User: The target is the toll/interleukin-1 receptor domain-containing protein from Nostoc, and the binder is a 71-residue minibinder.
Target sequence: MNEAIEVFLSYAREDEALLEELVKHLSILQRQKVIKTWYDRQVSAGAETNAEIDEHFNTARIILLLISADFLRSDDCYSTVERAMKRHKVGEARVIPVILRPVDYQGAVFTNLEPLPVDGKPVTQWTNLDAAFANVATGIRKVVEELASKNL
Starting binder sequence: DERLREFSNLLYGSLRRFRRAMRRNRGGSRRIRRRILDHLRDRIQVTAEELGFSEEERRDLYEYYVRRVLQ

Backbone model:
């Protein structure tokens, strides 16, 4: 009986290294089967099909938007934001902005959402990168607990 | 119909979860099974309102998706 919360990570190619560090910090949650993460491994050979990407996106209960200037300027990433906010509005998914690098996102559709790390401090502005991602992982665990308390 | 397709896409994850939960509770408490269906009704109502379906259309959607969850 699998009850792991499905998590979709949306990111810009330029942020792959930061995404990989975040995923390392989520490993204990994955090993405990609390969450199950998925992201498009944007490699030229063996790229995931659009149908596989859509399947993971449409079943995710949590959608992490890894925010940076590169993310916001990408048409594909921004299209994903718009789709994610629709799912959020109807309660199908919880959208969480994860602020990777300093960026002006005033006026973005996700501006009213509570970001991670705490207070929206960009991950790269922390003295210790591991501390930033540990803070993000703690925030994700809290959201998982909130979703579980509302059952189904 | 594009509106129906969007509705189906938005609800896809929830339908999978409700169907799974209902099957886990087959032969179980009537109260638990009713809670599952009440949550499905709420999901359909919110999603259908967002997409502009009428009250009559929302009732039809609920009856259709209840059958899918009970399978």
């Amino acid at each position: 009986m699998n009850e792991a919360i499905e998590v979709f990570l949306s990111y810009a190619r330029e942020d792959e290294a930061l995404l990989e560090e975040l995923v390392k910090h989520l490993s204990i949650l994955q090993r405990q089967k609390v969450i199950k993460t998925w992201y498009d491994r944007q490699v030229s050979a063996g790229a995931e099909t659009n149908a596989e990407i859509d399947e993971h996106f449409n079943t995710a209960r949590i959608i992490l938007l890894l925010i940076s200037a590169d993310f916001l300027r990408s048409d594909d990433c921004y299209s994903t934001v718009e789709r994610a906010m629709k799912r959020h509005k109807v309660g199908e998914a919880r959208v969480i902005p994860v602020i990777l690098r300093p960026v002006d996102y005033q006026g973005a559709v996700f501006t009213n959402l509570e970001p991670l790390p705490v207070d929206g401090k960009p991950v790269t502005q922390w003295t210790n990168l591991d501390a930033a991602f540990a803070n993000v992982a703690t925030g994700i665990r809290k959201v998982v607990e909130e979703l579980a308390s509302k059952n189904l | 119909d594009e509106r129906l397709r969007e509705f189906s896409n938005l609800l896809y994850g929830s339908l999978r979860r409700f169907r799974r939960a209902m099957r886990r509770n087959r032969g179980g408490s009537r109260r638990i099974r009713r809670r599952i269906l009440d949550h499905l009704r709420d999901r359909i109502q919110v999603t259908a309102e967002e997409l502009g379906f009428s009250e009559e259309e929302r009732r039809d959607l609920y009856e259709y998706y209840v059958r899918r969850v009970l399978q």
Any talk of binding here, like every structure and contact, reports a computed prediction, not a measurement. The first step makes three changes to the starting binder: Glu6Lys + Leu10Phe + His39Met. What happens?

Model: The variant is far less likely to bind, by the model, so the start remains the running best. On the binder's first helix, Glu6 forms a salt bridge with target Lys86, and Leu10 packs against target Lys86 and Arg87. On the second helix, His39 packs against target Leu152. The variant gets no dependable placement, so its own contacts are unknown. Lys6 would probably repel Lys86, but the three changes can't be separated.

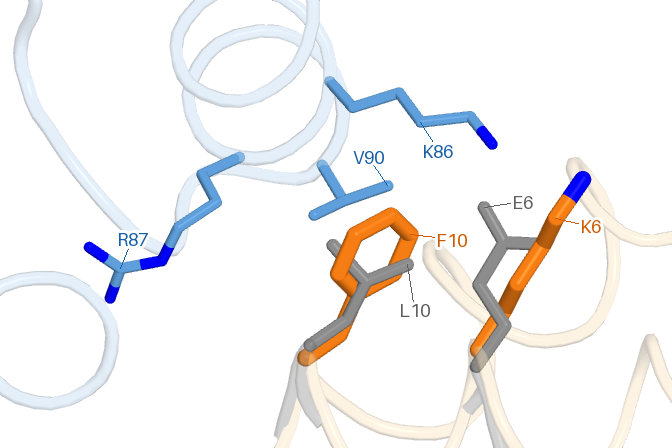
Close-up of Glu6Lys and Leu10Phe, the variant laid onto the earlier design's pose, with old side chains gray, new ones orange, and target residues Lys86, Arg87 and Val90 blue. Here and below, any dashes link polar atoms that lie close in one sampled model; only those that persist from model to model count as bonds in the text.

User: Next, from the same start, is a single change on the second helix: Val46Thr. Does it matter?

Model: Yes, predicted binding is reduced, and the start stays in place. Val46 packs on target Val90, a contact between two nonpolar side chains. Thr is close to Val in size but carries a polar hydroxyl, which likely suits that neighbor less well. The model again offers no reliable pose to check this against.

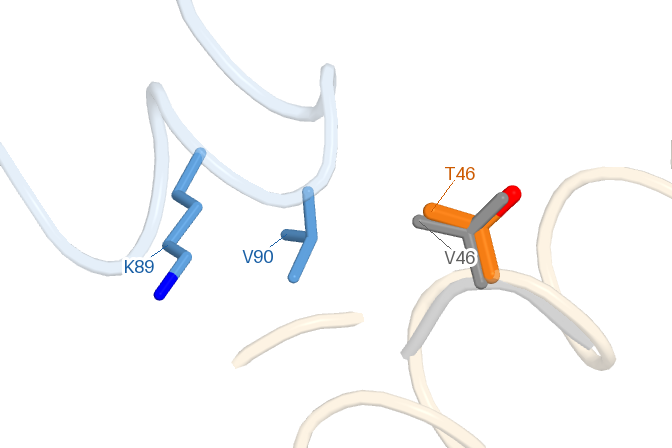
Close-up of Val46Thr, with target residues Lys89 and Val90.

User: Now two first-helix arginines change in the starting binder: Arg17Gln + Arg24Lys.

Model: Predicted binding is much reduced, and the pair is dropped. Arg17 hydrogen-bonds to the backbone of target Thr59, packs on target Arg61 despite their like charges, and forms a salt bridge with target Glu92. Arg24 only skirts target Met1 and Glu3. Gln17 has no charge to offer Glu92, a plausible part of the loss. The variant's placement is uncertain, though, and neither change is tested alone.

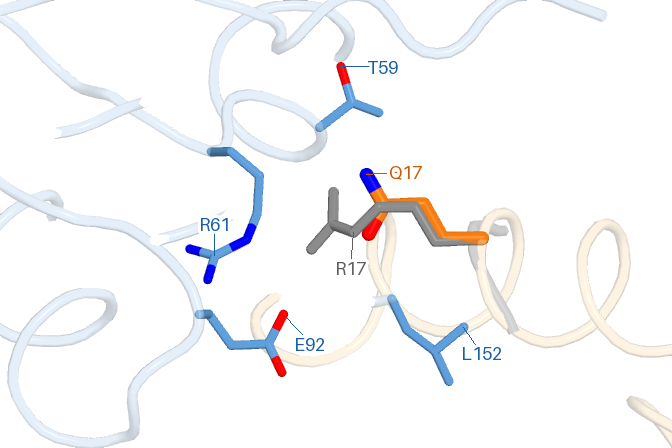
Close-up of Arg17Gln, the variant laid onto the earlier design's pose, with target residues Thr59, Arg61, Glu92 and Leu152.

User: What about Arg16Lys + Arg43Asn, still on the start?

Model: This variant is less likely to bind, by the model, and isn't kept. Arg16, on the first helix, forms a salt bridge with target Glu55 and packs on target Thr59. Arg43, on the second, hydrogen-bonds to the backbone of target Val90, packs on Gly91 and pairs with Glu92. Lys16 keeps its positive charge while Asn43 loses one, so the weakness may lie at 43. Without a trustworthy pose, that is only an inference.

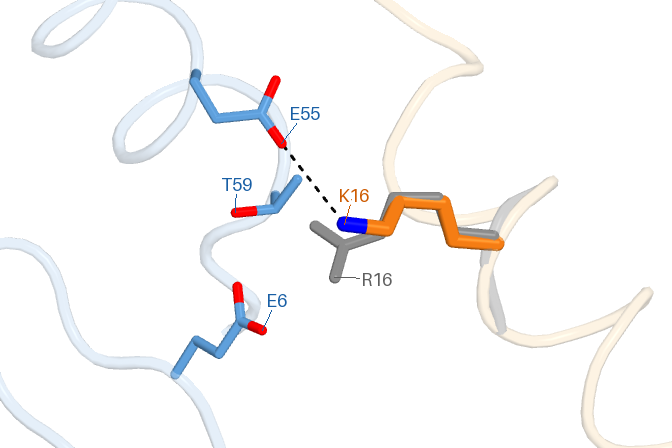
Close-up of Arg16Lys, with target residues Glu6, Glu55 and Thr59.

User: The next step also alters position 43, along with a neighbor on the second helix: Arg43Glu + Glu50Val.

Model: Predicted binding falls sharply, so the start holds. Arg43 has the contacts just described, and Glu50 packs on target Lys89 and Val90 while forming a salt bridge with Lys89. Glu43 would bring a negative charge toward negatively charged Glu92, which probably hurts. Val50 also gives up a charge, and with no confident pose the two effects stay entangled.

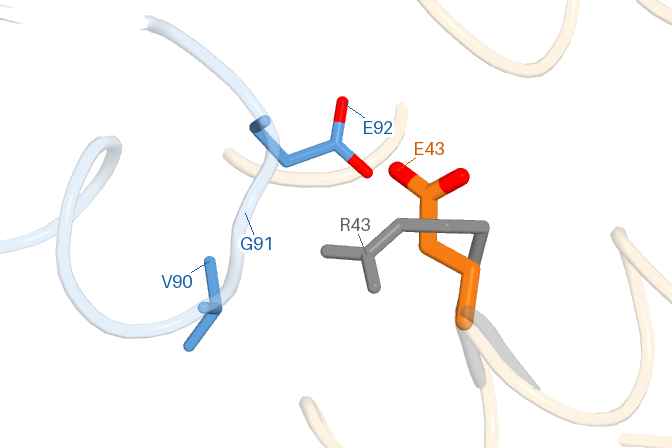
Close-up of Arg43Glu, the variant laid onto the earlier design's pose, with target residues Val90, Gly91 and Glu92.

User: Then comes Arg16Val + His39Phe on the starting binder.

Model: By the model, this pair is far more likely to bind, and it becomes the running best. Val16 gives up the salt bridge with target Glu55 but still packs on target Thr59. Phe39 packs on target Leu152, as His39 does. A larger, less polar ring probably suits Leu152 better, though the gain belongs to the pair and can't be divided.

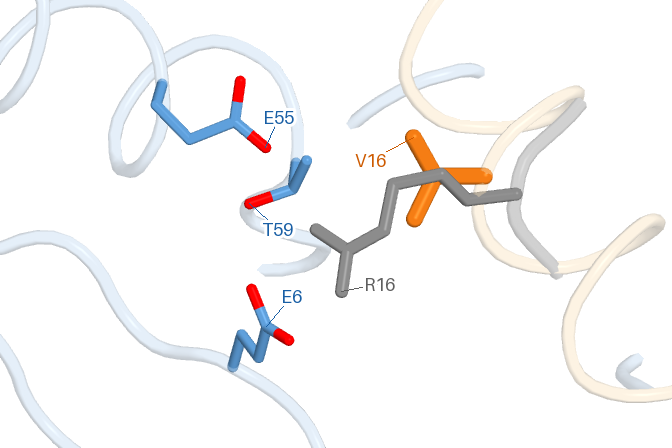
Close-up of Arg16Val, with target residues Glu6, Glu55 and Thr59.

User: With Val16 and Phe39 in place, the step is Tyr12Arg + Val66Ala.

Model: Predicted binding is reduced, and neither change is carried forward. On the first helix, Tyr12 hydrogen-bonds to target Glu55 and packs on Glu55, Asn58 and Thr59. Arg12 gains a salt bridge with Glu55 but packs only on Asn58. Nearby, Val16 loses its packing on Thr59, and binder Arg20 trades a salt bridge with target Glu6 for packing on Glu3. Residue 66, on the third helix, has no steady target contact either way. The new charge may not make up for the lost aromatic packing.

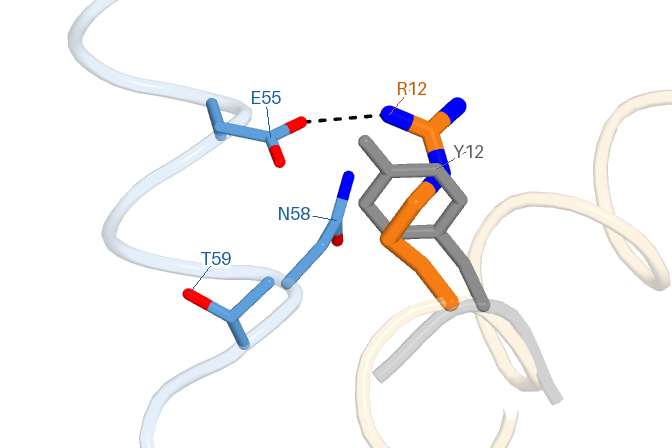
Close-up of Tyr12Arg, with target residues Glu55, Asn58 and Thr59.

User: Val46Thr returns, this time on the running best. Is the outcome different?

Model: No, the variant is again less likely to bind, by the model, and Val46 stays. This time the pose is clear: Thr46 still packs on target Val90, while Val16 loses its contact with Thr59. Thr's added polarity beside Val90 remains the likeliest reason.

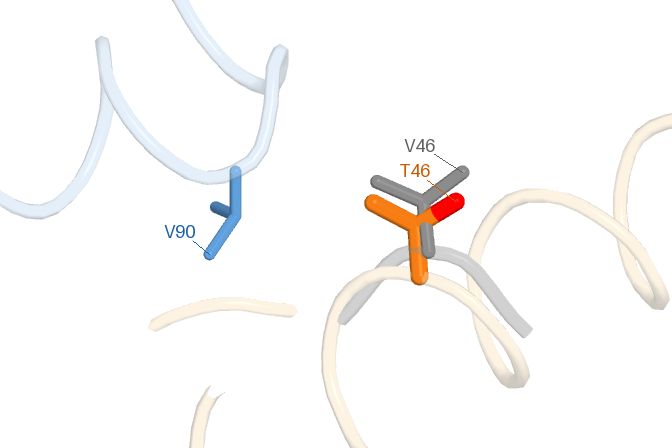
Close-up of Val46Thr on the running best, with target residue Val90.

User: Another single change, on the first helix: Leu10Met.

Model: Predicted binding drops a great deal, and Leu10 is retained. In the running best, Leu10 packs on target Lys86, Arg87 and Val90. Met is also nonpolar and not very different in size, so the known contacts don't explain so large a loss. The variant's own pose is too uncertain to help.

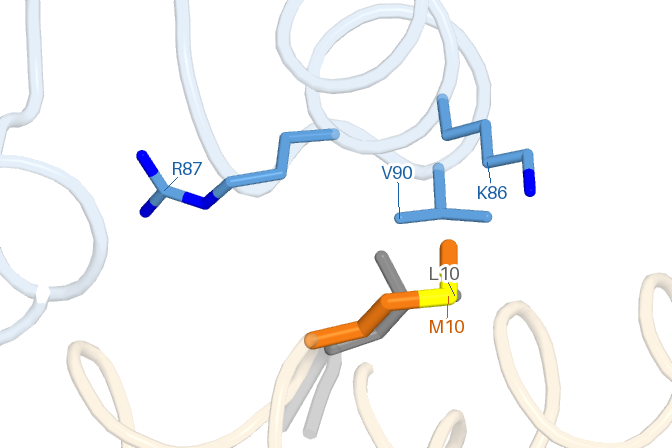
Close-up of Leu10Met, with target residues Lys86, Arg87 and Val90.

User: Thr47Ile follows, on the second helix.

Model: Predicted binding is improved, and Ile47 joins the running best. Thr47 only grazes target Val90 and Glu92, whereas Ile47 packs on both. Its larger, nonpolar side chain probably fills space beside Val90. Val16 loses its packing on Thr59 here too, so that contact doesn't seem essential.

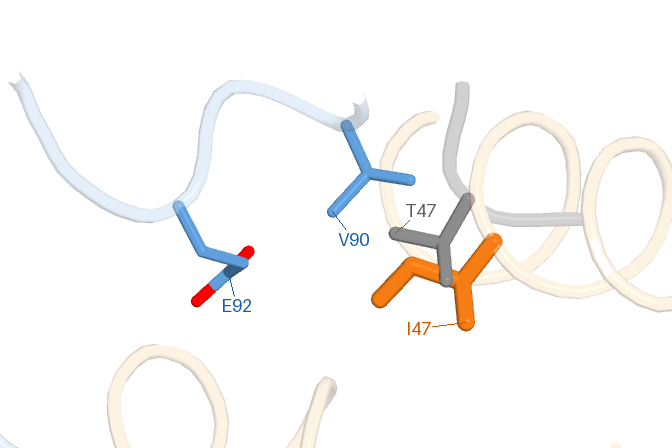
Close-up of Thr47Ile, with target residues Val90 and Glu92.

User: Now three changes at once, two on the first helix and one on the second: Asn9Leu + Phe18Ala + Arg35Lys.

Model: The trio is more likely to bind, by the model, and all three are kept. The contacts hardly account for it. Residue 9 lies at the fringe of target Asn58 before and after, and residue 18 does the same beside Leu152. Residue 35 shifts from the edge of Asn151 to the edge of Leu152. Which change helps is unknown.

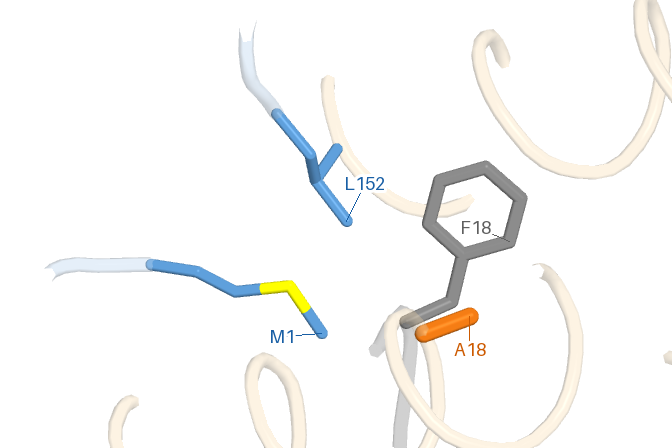
Close-up of Phe18Ala, with target residues Met1 and Leu152.

User: From that new running best, what does Ile44Thr on the second helix do?

Model: Predicted binding is essentially unchanged, and Ile44 stays. Neither side chain has a steady contact with the target, which fits the flat result.

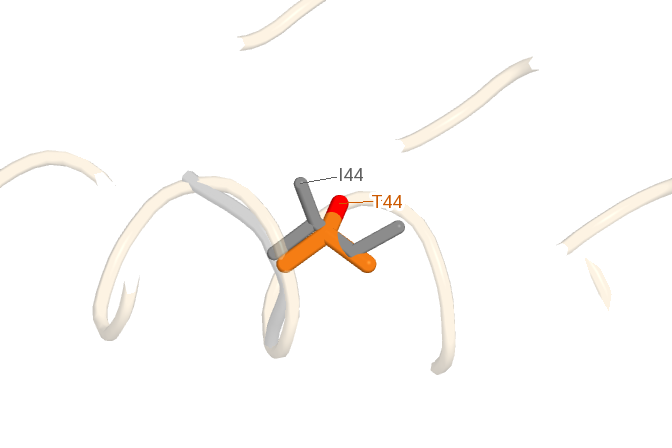
Close-up of Ile44Thr, with no target residue close enough to be drawn.

User: And Val66Ala by itself, on the third helix?

Model: It makes little difference to predicted binding, and the running best is not replaced. Residue 66 has no steady target contact with either side chain. This also suggests that Tyr12Arg, rather than Val66Ala, causes the earlier loss, although that pair is made in a different background.

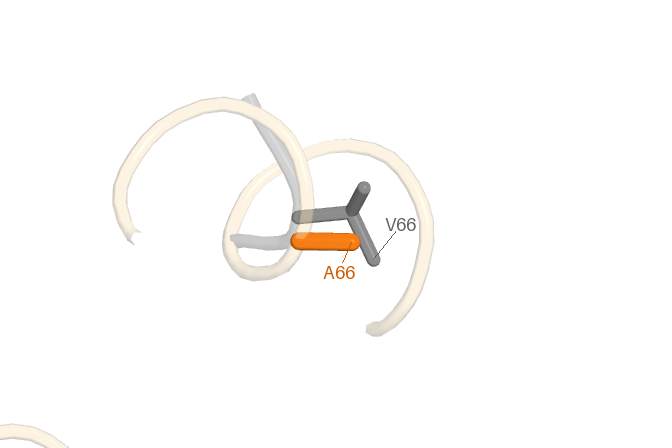
Close-up of Val66Ala, with no target residue close enough to be drawn.

User: Two first-helix positions change next: Tyr12Leu + Arg20Pro.

Model: This one is less likely to bind, by the model, and is set aside. Leu12 packs on target Thr59 but loses Tyr12's hydrogen bond to Glu55 and its packing on Glu55 and Asn58. Pro20 has no steady contact, where Arg20 forms salt bridges with target Glu3 and Glu6. Arg17 also stops packing on target Arg61. Proline tends to disrupt helices, so it may do wider damage, but the two changes can't be told apart.

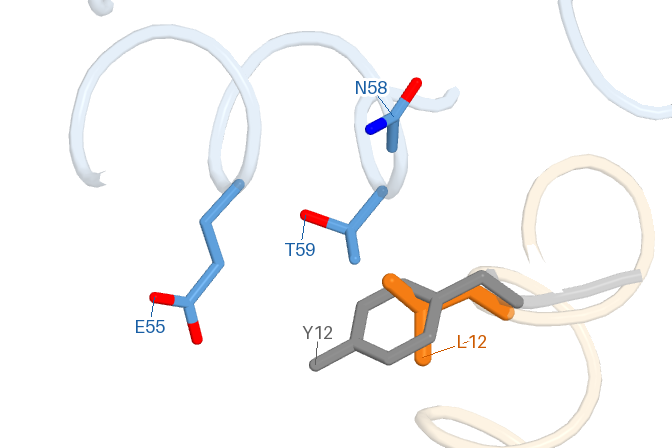
Close-up of Tyr12Leu, with target residues Glu55, Asn58 and Thr59.

User: The second helix again: Val46Ile + Glu50Ala.

Model: Predicted binding is about the same, so the running best stands. Ile46 packs on target Val90 just as Val46 does. Ala50 loses the salt bridge with target Lys89 and sits only at the edge of Val90. That salt bridge may be dispensable, unless Ile46 offsets its loss.

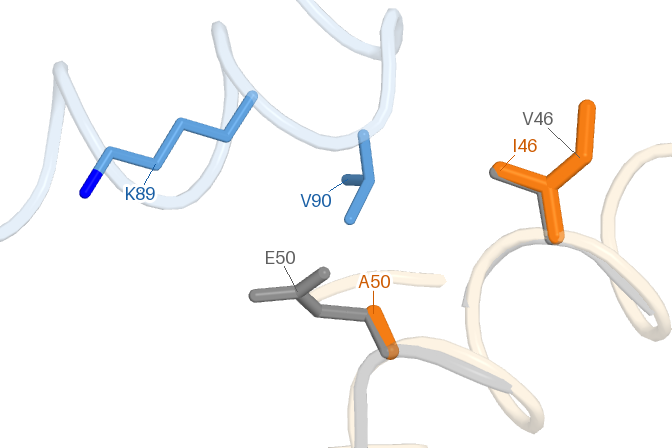
Close-up of Val46Ile and Glu50Ala, with target residues Lys89 and Val90.

User: Then Arg24Glu + Arg43Ile, one change on each of the first two helices.

Model: Predicted binding is greatly reduced, and both arginines stay. Arg24 now forms a salt bridge with target Glu3, while Arg43 hydrogen-bonds to the backbone of Val90 and pairs with Glu92. Glu24 would set like charges against each other, and Ile43 has no charge for Glu92. Either could contribute, but the variant has no reliable pose.

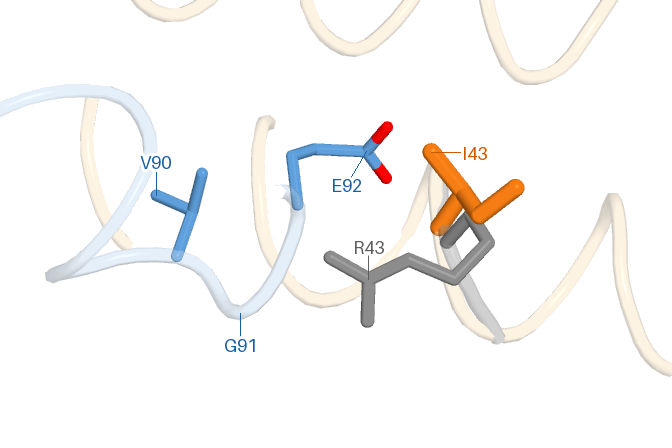
Close-up of Arg43Ile, the variant laid onto the earlier design's pose, with target residues Val90, Gly91 and Glu92.

User: Which design stands at the end?

Model: The best is the start plus Asn9Leu + Arg16Val + Phe18Ala + Arg35Lys + His39Phe + Thr47Ile, and it is far more likely to bind than the start, by the model.
Final binder sequence: DERLREFSLLLYGSLVRARRAMRRNRGGSRRIRRKILDFLRDRIQVIAEELGFSEEERRDLYEYYVRRVLQ

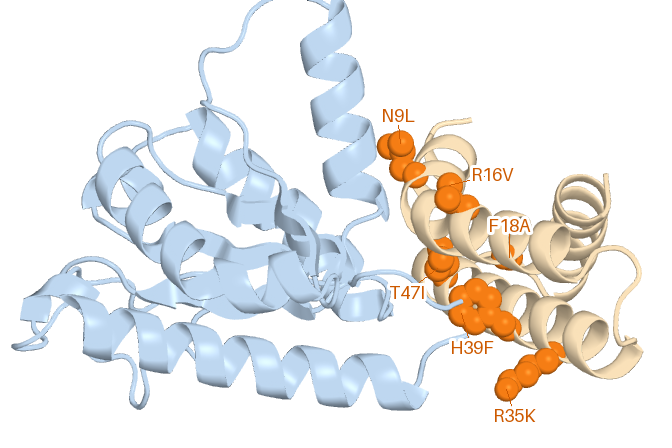
The whole final complex, target pale blue and binder pale orange, with the side chains that differ from the start as orange spheres.

User: So what does this target want from a binder?

Model: The predictions favor nonpolar side chains around target Val90: Leu at 10, Val at 46 and Ile at 47. Position 10 rejects even Met, and 46 twice does worse with Thr, while Ile there looks tolerable. Phe39 suits Leu152, though its gain arrives together with Val16. Tyr is favored at 12, beside Glu55, Asn58 and Thr59; both replacements do worse, each in a pair.

Around these contacts, positive charge suits the acidic residues Glu3, Glu6 and Glu92. That favors keeping Arg at 17, 20, 24 and 43, although every test there includes another change. Glu6 matches Lys86, with the same caution. Not every salt bridge seems necessary: Val16 gives one up within a much improved pair, and Ala50 does so in a pair that changes little. Positions 44 and 66, away from the target, tolerate the changes tried.

What to avoid, on these predictions, is a polar side chain at 46, like charges facing Lys86, Glu3 or Glu92, and, more tentatively, proline within the first helix.